# Reading an ATG12 Surface: What Does This Site Ask of a Binder?

## The chemical problem

Our target is the ubiquitin-like protein ATG12 from Triparma, possibly one domain of it. ATG12 is best known for its role in autophagy.

Target sequence: MATPTAPSPPKTKIQFVPVGSAPILTKTKYKLSSSEPFSSVSMFLRRILALPQETGLFIYIGNSFSPNPMELVGEIDKCFSVNGELQVHYCLQEAWG

The binder is a small helical protein of 86 residues, and this is the first parent sequence.

Starting binder sequence: SRAARIRRVARRVRSFGEDLLAAARRNPKLSPEEAAAHRRYGRRLLEIARSGPPVFVELRALRAELARSSSILARMMYRFISNLLQ

The two are predicted to dock like this:
Amino acid sequence: MATPTAPSPPKTKIQFVPVGSAPILTKTKYKLSSSEPFSSVSMFLRRILALPQETGLFIYIGNSFSPNPMELVGEIDKCFSVNGELQVHYCLQEAWG
Amino acid sequence: SRAARIRRVARRVRSFGEDLLAAARRNPKLSPEEAAAHRRYGRRLLEIARSGPPVFVELRALRAELARSSSILARMMYRFISNLLQ
């Protein structure tokens, strides 16, 4: 019955993949809390890319799936993980027509 | 134009279906039942993507089916389809 005082919440392995002319990261693999919403992934990526607030950033899973910002990272990973990681593509310009 | 919107929607639906099928093959986190659901819905999305002009009718039918499921996948698909239908 007792919920143990857990170590840190479960983490999701994320690999960021640049698309087009997007800046290339030196470190591309991160672990983020599985309970983070997808909007937090966007904010996190902006920070590590040091992007100005006005610069567009578009992120998606697979070929073109942009999850609702409220979807939990762990749930996205559960459904769309590839080879044990959630691959998050990013670009600075809309690539889809 | 409406024709361009149909082609764009079909491409996105096809890509999503392909992503579900890839996950069913390679995502070890899926139970056998979840992998089967990914395959079923993935193939359904590919069929819808090939349907041409009725793509919106088919998407609405799939969304109605998804609304009856409590699975994580169905919820995400419901939201994805809802955004395409806007």

Look at what the target offers. Greasy side chains, F65, I76 and F80, sit close to charged ones, E71, E75, D77 and K78. Beside them runs a loop, G62 to N68, rich in small polar residues and exposed backbone. How does one surface satisfy grease, charge and bare backbone at once?

We change the binder and ask what happens. Structures and outcomes here are all computed, not measured: they are what a prediction model expects, and real binding may differ. Each round is compared with the current parent sequence, and a variant replaces the parent only if it is predicted to bind better.

## Helix 1, facing F80, G97 and N63

I'm tempted to drop L to K at position 20 from the panel. Would that mean missing a better binder?

Prediction: No, drop it; binding is expected to decline sharply, and the parent stays. L20 lies on the binder's helix 1 and packs against the target's F80. In the model, K20 gives up that contact and its side chain hydrogen-bonds to the backbone of C79 instead. The likely reason is polarity: a charged lysine is a poor partner for an aromatic ring that leucine was covering.

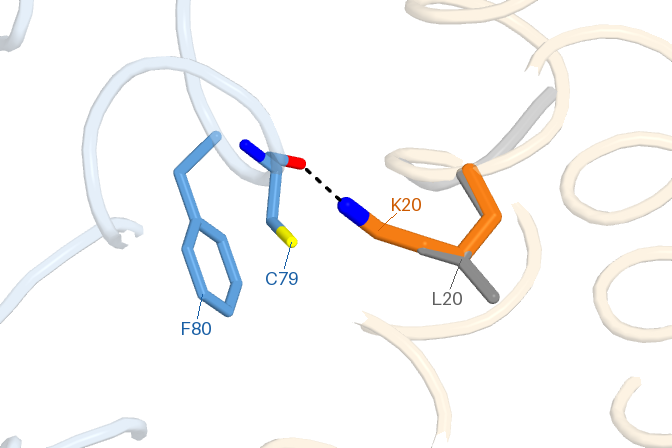
Close-up of L20K, with the old binder laid onto the new pose: old side chain gray, new one orange, target residues C79 and F80 blue. These views use one predicted model apiece and draw its polar contacts as dashes; the text follows the consensus of the predictions, so the two can differ.

Next, three substitutions together: R to T at position 8, L to D at position 30 and I to W at position 72. Does this variant outperform the parent at binding?

Prediction: No, it is expected to underperform by a wide margin, so the parent stays. In the parent, R8 on helix 1 packs on the target's G97, L30 in a loop only grazes K78 and C79, and I72 on helix 4 packs on E75 and C79. The model does not place the three new side chains reliably, so the contacts cannot explain the drop, nor can we say which substitution causes it.

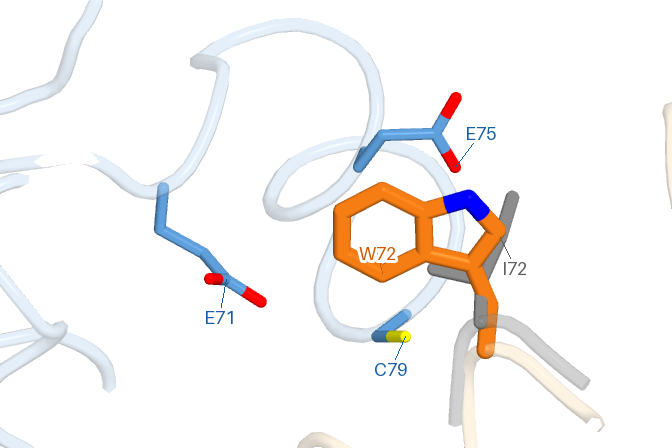
Close-up of I72W, with target residues E71, E75 and C79.

After S to A at position 15, does the binder bind the target more or less avidly?

Prediction: Apparently neither; binding looks about unchanged, and the parent stays. S15, on helix 1, packs on the target's N63. A15 merely brushes N63 and S64, and the hydrogen bond from R12 to the backbone of S64 disappears too. Serine and alanine are both small, which may be why so little seems to hang on the swap.

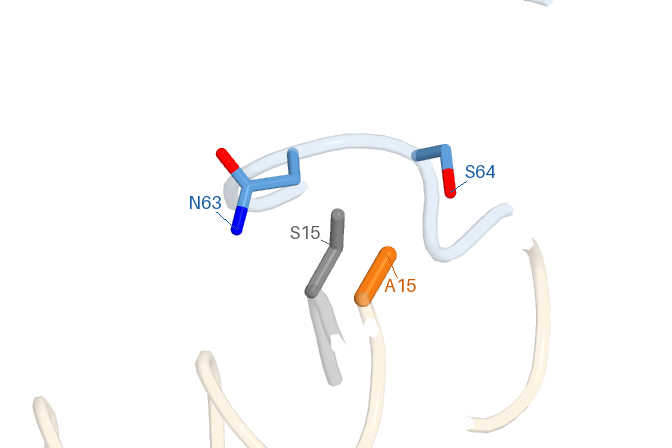
Close-up of S15A, with target residues N63 and S64.

## The K78 to S81 stretch, and the chain end at W96 and G97

Is N to Y at position 27 harmful or helpful to the complex with the target?

Prediction: Harmful, and strongly so; the parent stays. N27 sits in the loop after helix 1, where its side chain hydrogen-bonds to the backbone of the target's K78 and packs on S81. Y27 keeps the S81 contact but loses the hydrogen bond. K29's backbone hydrogen bond to K78 goes as well, along with the contacts of R12 and S15 to the S64 and N63 loop. Tyrosine is much bulkier than asparagine, and that size probably disturbs the fit here.

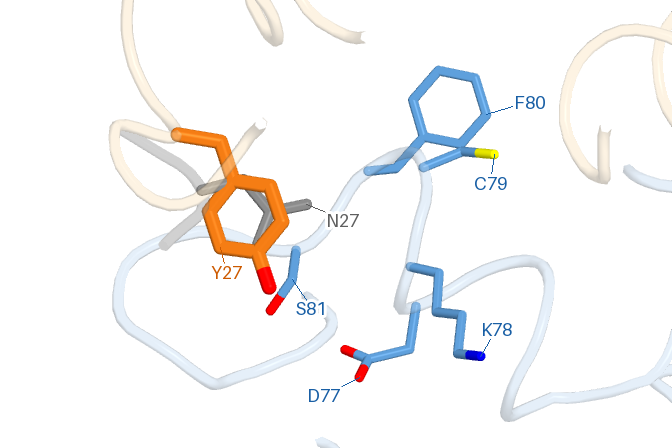
Close-up of N27Y, with target residues D77, K78, C79, F80 and S81.

Would the variant with R to N at position 8 bind the target weaker than the parent, or stronger?

Prediction: Probably neither; the two look roughly equal, and the parent stays. R8, near the start of helix 1, packs on the target's G97, while the shorter N8 only skims W96. R12 and S15 again lose their contacts with S64 and N63. Since the prediction hardly moves, the packing on G97 probably contributes little.

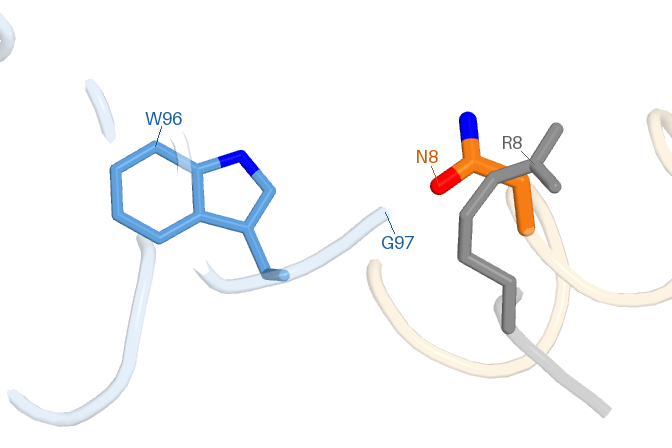
Close-up of R8N, with target residues W96 and G97.

## Helix 4 on the E71 to F80 face, and the S64 loop

Report the expected binding outcome of R to N at position 26 combined with M to F at position 76, relative to the parent.

Prediction: Likely improved. Both substitutions carry forward into a new parent. R26, at the end of helix 1, barely met the target's V82 and N83; N26 forms a backbone-to-backbone hydrogen bond with N83. On helix 4, M76 already packed on E71, E75, I76 and C79, and F76 keeps all four while adding F65 and F80. A larger, aromatic side chain plausibly suits this greasy patch, though the pair was tested together and neither can claim the gain alone.

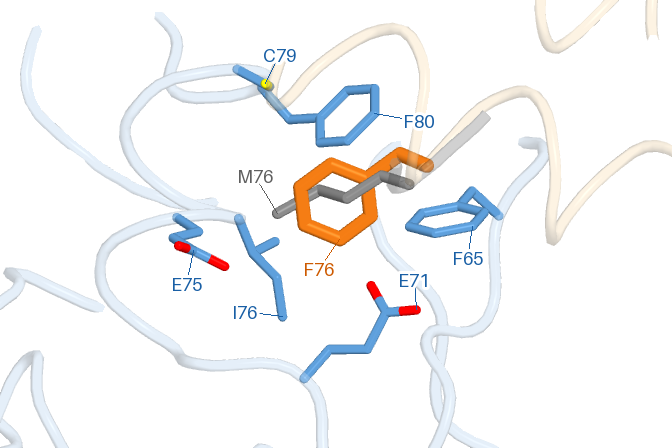
Close-up of M76F, with target residues F65, E71, E75, I76, C79 and F80.

I'm tempted to drop the triple S to D at position 15, F to H at position 16 and H to L at position 38. Would that mean missing a better binder?

Prediction: No, drop it; binding is expected to fall far below the parent, which stays. D15 only grazes N63 and S64, where S15 packed on S64. H16 still packs on S64, F65 and F80, as F16 did, and adds a hydrogen bond to S64. On helix 2, H38 had hydrogen-bonded through its side chain to the backbone of C79; L38 cannot, because its side chain is purely hydrocarbon. That lost bond may matter, but the round does not isolate it.

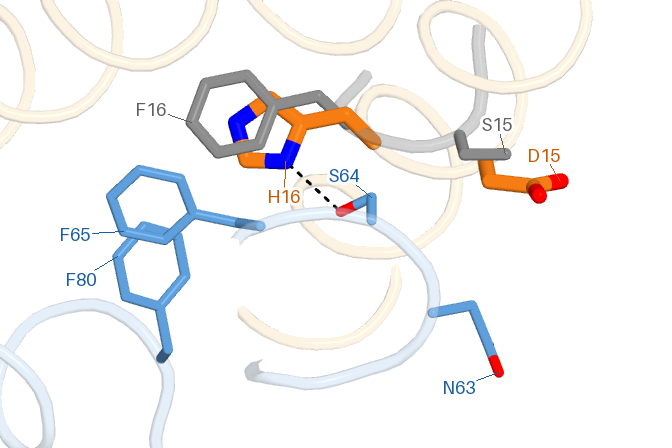
Close-up of F16H and S15D, with target residues N63, S64, F65 and F80.

Does the variant with R to I at position 12 outperform the parent at binding?

Prediction: No, it is expected to underperform badly, and the parent stays. R12, midway along helix 1, packs on the target's W96 in this parent. I12 leaves W96 and just touches S64. Nearby, S15, F16 and D19 lose side-chain contacts with S64, although F16's backbone gains a hydrogen bond to it. Isoleucine is shorter than arginine and uncharged, so it probably cannot replace that reach.

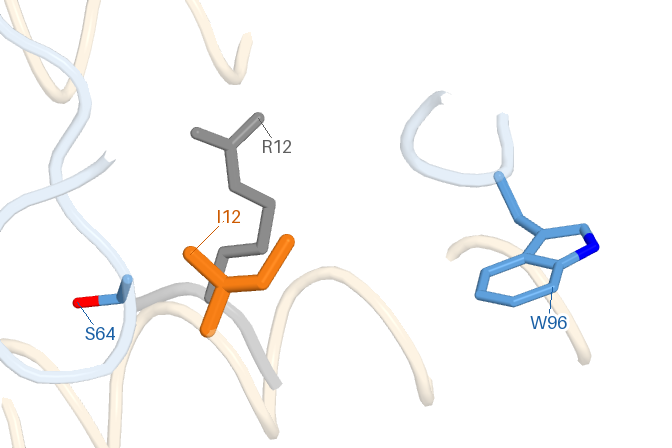
Close-up of R12I, with target residues S64 and W96.

## F16, the N83 edge, and the E71 corner

After F to K at position 16 together with N to R at position 26, does the binder bind the target more or less avidly?

Prediction: Less avidly, it seems, and by a large margin; the parent stays. F16 packs on the target's S64, F65 and F80, while N26 holds its backbone-to-backbone hydrogen bond with N83. Neither new side chain is placed reliably, so the model offers no contacts to reason from. Trading an aromatic ring for a charge beside F65 and F80 is a plausible liability, but the second substitution keeps that unproven.

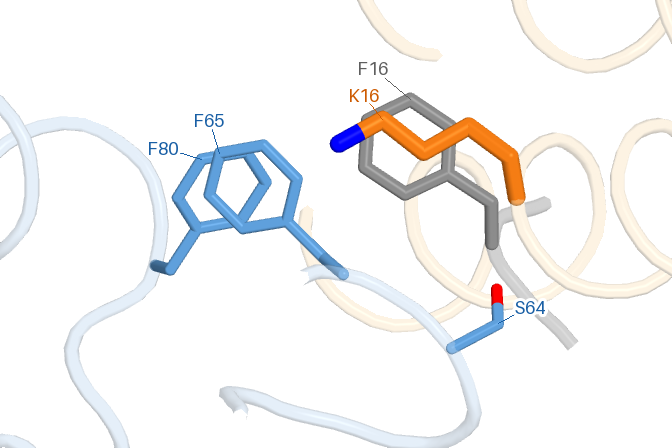
Close-up of F16K, with target residues S64, F65 and F80.

Is R to Q at position 79 harmful or helpful to the complex with the target?

Prediction: Helpful; Q79 joins the parent. R79, on helix 4, packs on the target's N68 and forms a salt bridge with E71. Q79 gives up the salt bridge, yet its side chain hydrogen-bonds to E71 and to the backbone of N68, and it packs on F65, N68 and E71. Some contacts from S15, F16 and D19 to S64 vanish, while F80 of the binder gains one. Glutamine is uncharged but still polar, and here hydrogen bonding seems to repay the lost charge pairing.

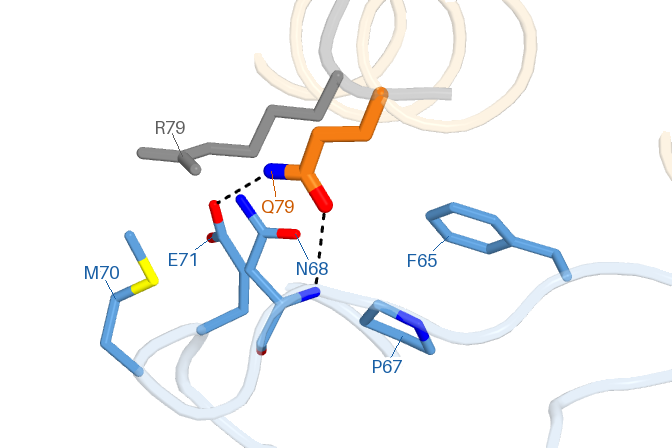
Close-up of R79Q, with target residues F65, P67, N68, M70 and E71.

Would the variant with N to L at position 26 bind the target weaker than the parent, or stronger?

Prediction: Probably neither; they look roughly equal, and the parent stays. N26 packs on the target's V82 and pairs backbone to backbone with N83. L26 does precisely the same. The hydrogen bond belongs to the backbone, which likely explains why this change of side chain matters so little.

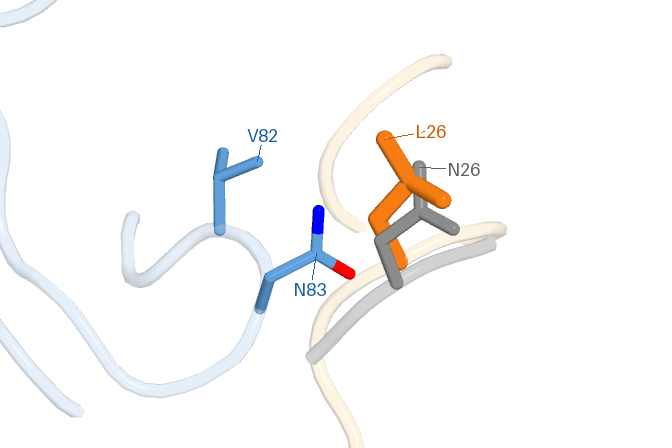
Close-up of N26L, with target residues V82 and N83.

## Charge beside E75 and K78, and the flanks at V82 and E94

Report the expected binding outcome of A to E at position 22, I to R at position 72 and N to E at position 83, relative to the parent.

Prediction: Likely improved, and all three carry forward. On helix 1, E22 packs on the target's V82, which A22 barely touched. On helix 4, I72 packed on E75 and C79; R72 keeps both, reaches K78 and forms a salt bridge with E75, though it also sits near K78's like charge. E83 lies close to E94, another like-charge pairing. Elsewhere, E34 loses its salt bridge with K78. The opposite charges of R72 and E75 offer a plausible reason for the gain, but the three are not separated.

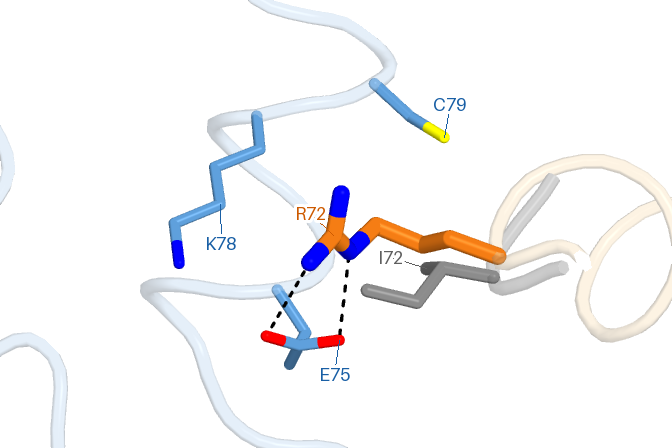
Close-up of I72R, with target residues E75, K78 and C79.

I'm tempted to drop F to I at position 16 from the panel. Would that mean missing a better binder?

Prediction: No, drop it; binding is expected to decline, and the parent stays. F16 packs on the target's F65 and F80, and its backbone hydrogen-bonds to S64. I16 keeps only F65. The binder's M77 picks up a contact with F80, but S15 loses W96 and F80 of the binder loses S64. Isoleucine is smaller and not aromatic, so it probably covers the two rings less well.

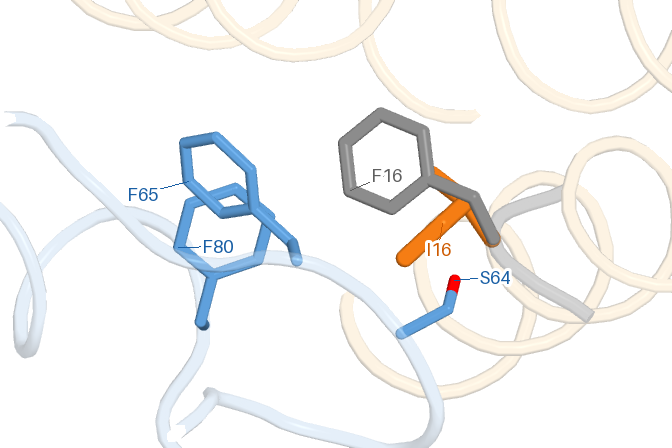
Close-up of F16I, with target residues S64, F65 and F80.

Does the triple F to L at position 16, F to M at position 80 and E to R at position 83 outperform the parent at binding?

Prediction: No, it is expected to underperform by a wide margin, and the parent stays. L16 keeps no steady contact with the target. M80, on helix 4, still packs on F65 but drops S64. R83 looks attractive on paper: it packs on S66, hydrogen-bonds to the backbone of S66 and to N68, and removes the like charge near E94. These gains evidently do not rescue the variant, and losing the ring at position 16 is a likely contributor.

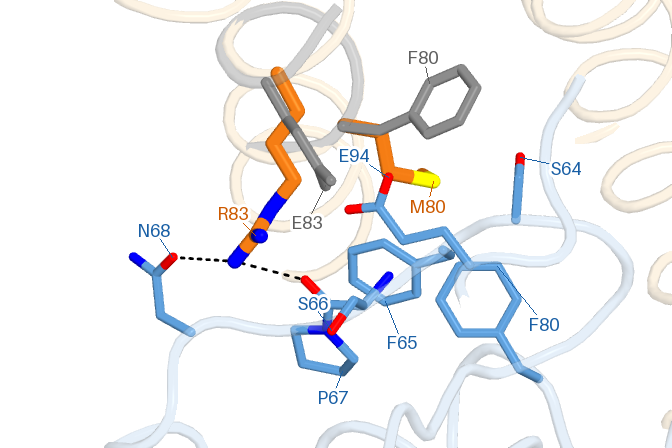
Close-up of E83R and F80M, with target residues S64, F65, S66, P67, N68, F80 and E94.

After A to V at position 23, does the binder bind the target more or less avidly?

Prediction: Apparently neither; binding looks about unchanged, and the parent stays. A23, on helix 1, just skims the target's C79, S81 and V82. The larger V23 packs on F80, and L73 gains C79. Against that, N27 loses its hydrogen bond to the backbone of C79 and R75 no longer packs on E71. Gains and losses may simply offset each other.

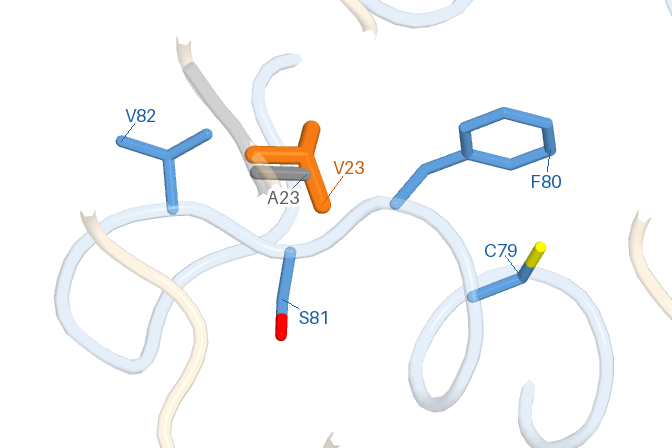
Close-up of A23V, with target residues C79, F80, S81 and V82.

Is the combination of E to D at position 22, R to A at position 72 and F to H at position 80 harmful or helpful to the complex with the target?

Prediction: Harmful; the parent stays. D22, one carbon shorter than E22, no longer holds V82. A72 only brushes E75 and C79, so the salt bridge with E75 is gone. H80 keeps S64 and F65 and adds a hydrogen bond to S64. Alanine has no charge to offer E75, a plausible part of the loss, though the round cannot apportion it.

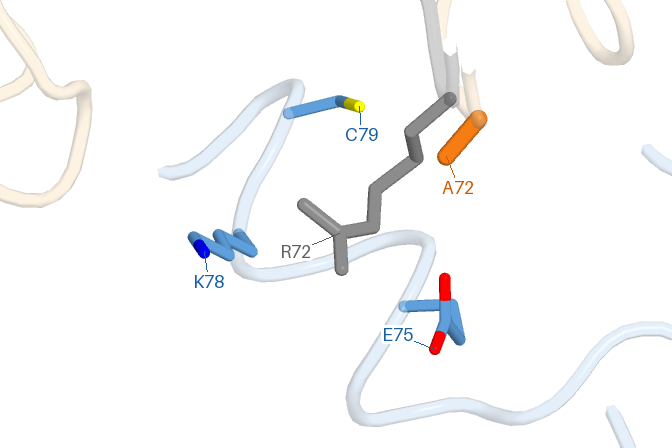
Close-up of R72A, with target residues E75, K78 and C79.

## The binder as it now stands

The best design overall is therefore the parent that emerged with E22, R72 and E83, which also carries N26, F76 and Q79. It is predicted to bind far better than the starting binder, and its modelled interface is confident.

Final binder sequence: SRAARIRRVARRVRSFGEDLLEAARNNPKLSPEEAAAHRRYGRRLLEIARSGPPVFVELRALRAELARSSSRLARFMYQFISELLQ

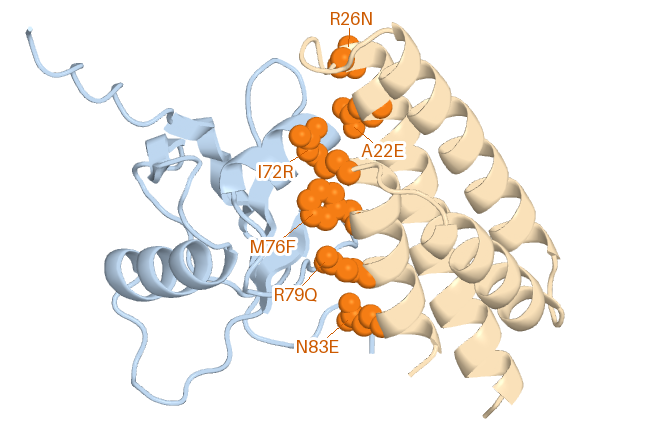
The whole final complex, target pale blue and binder pale orange, with the side chains that differ from the start shown as orange spheres.

## What this target wants from a binder

What do the predictions favor? First, grease against F65 and F80. Keep leucine at position 20 and phenylalanine at 16: lysine at 20 and isoleucine at 16 are each predicted to hurt on their own. Phenylalanine at 76 fits the same patch, though its gain came alongside N26. Phenylalanine at 80 is the safer choice, as methionine and histidine appeared only in losing combinations.

Second, polar side chains where the target shows backbone or charge. Keep asparagine at 27, beside K78 to S81, and avoid tyrosine there. Keep arginine at 12, near S64 and W96, rather than isoleucine. Glutamine at 79 is favored over arginine beside E71 and N68. Arginine at 72 suits E75, and histidine at 38 reaches the backbone of C79, but both rest on combined rounds. So do glutamates at 22 and 83, the latter despite its closeness to E94.

Third, some positions look tolerant: asparagine for arginine at 8, alanine for serine at 15, valine for alanine at 23, and leucine for asparagine at 26 all leave the prediction about level. Spend design effort elsewhere, and distrust any new contact that costs the aromatic core its cover.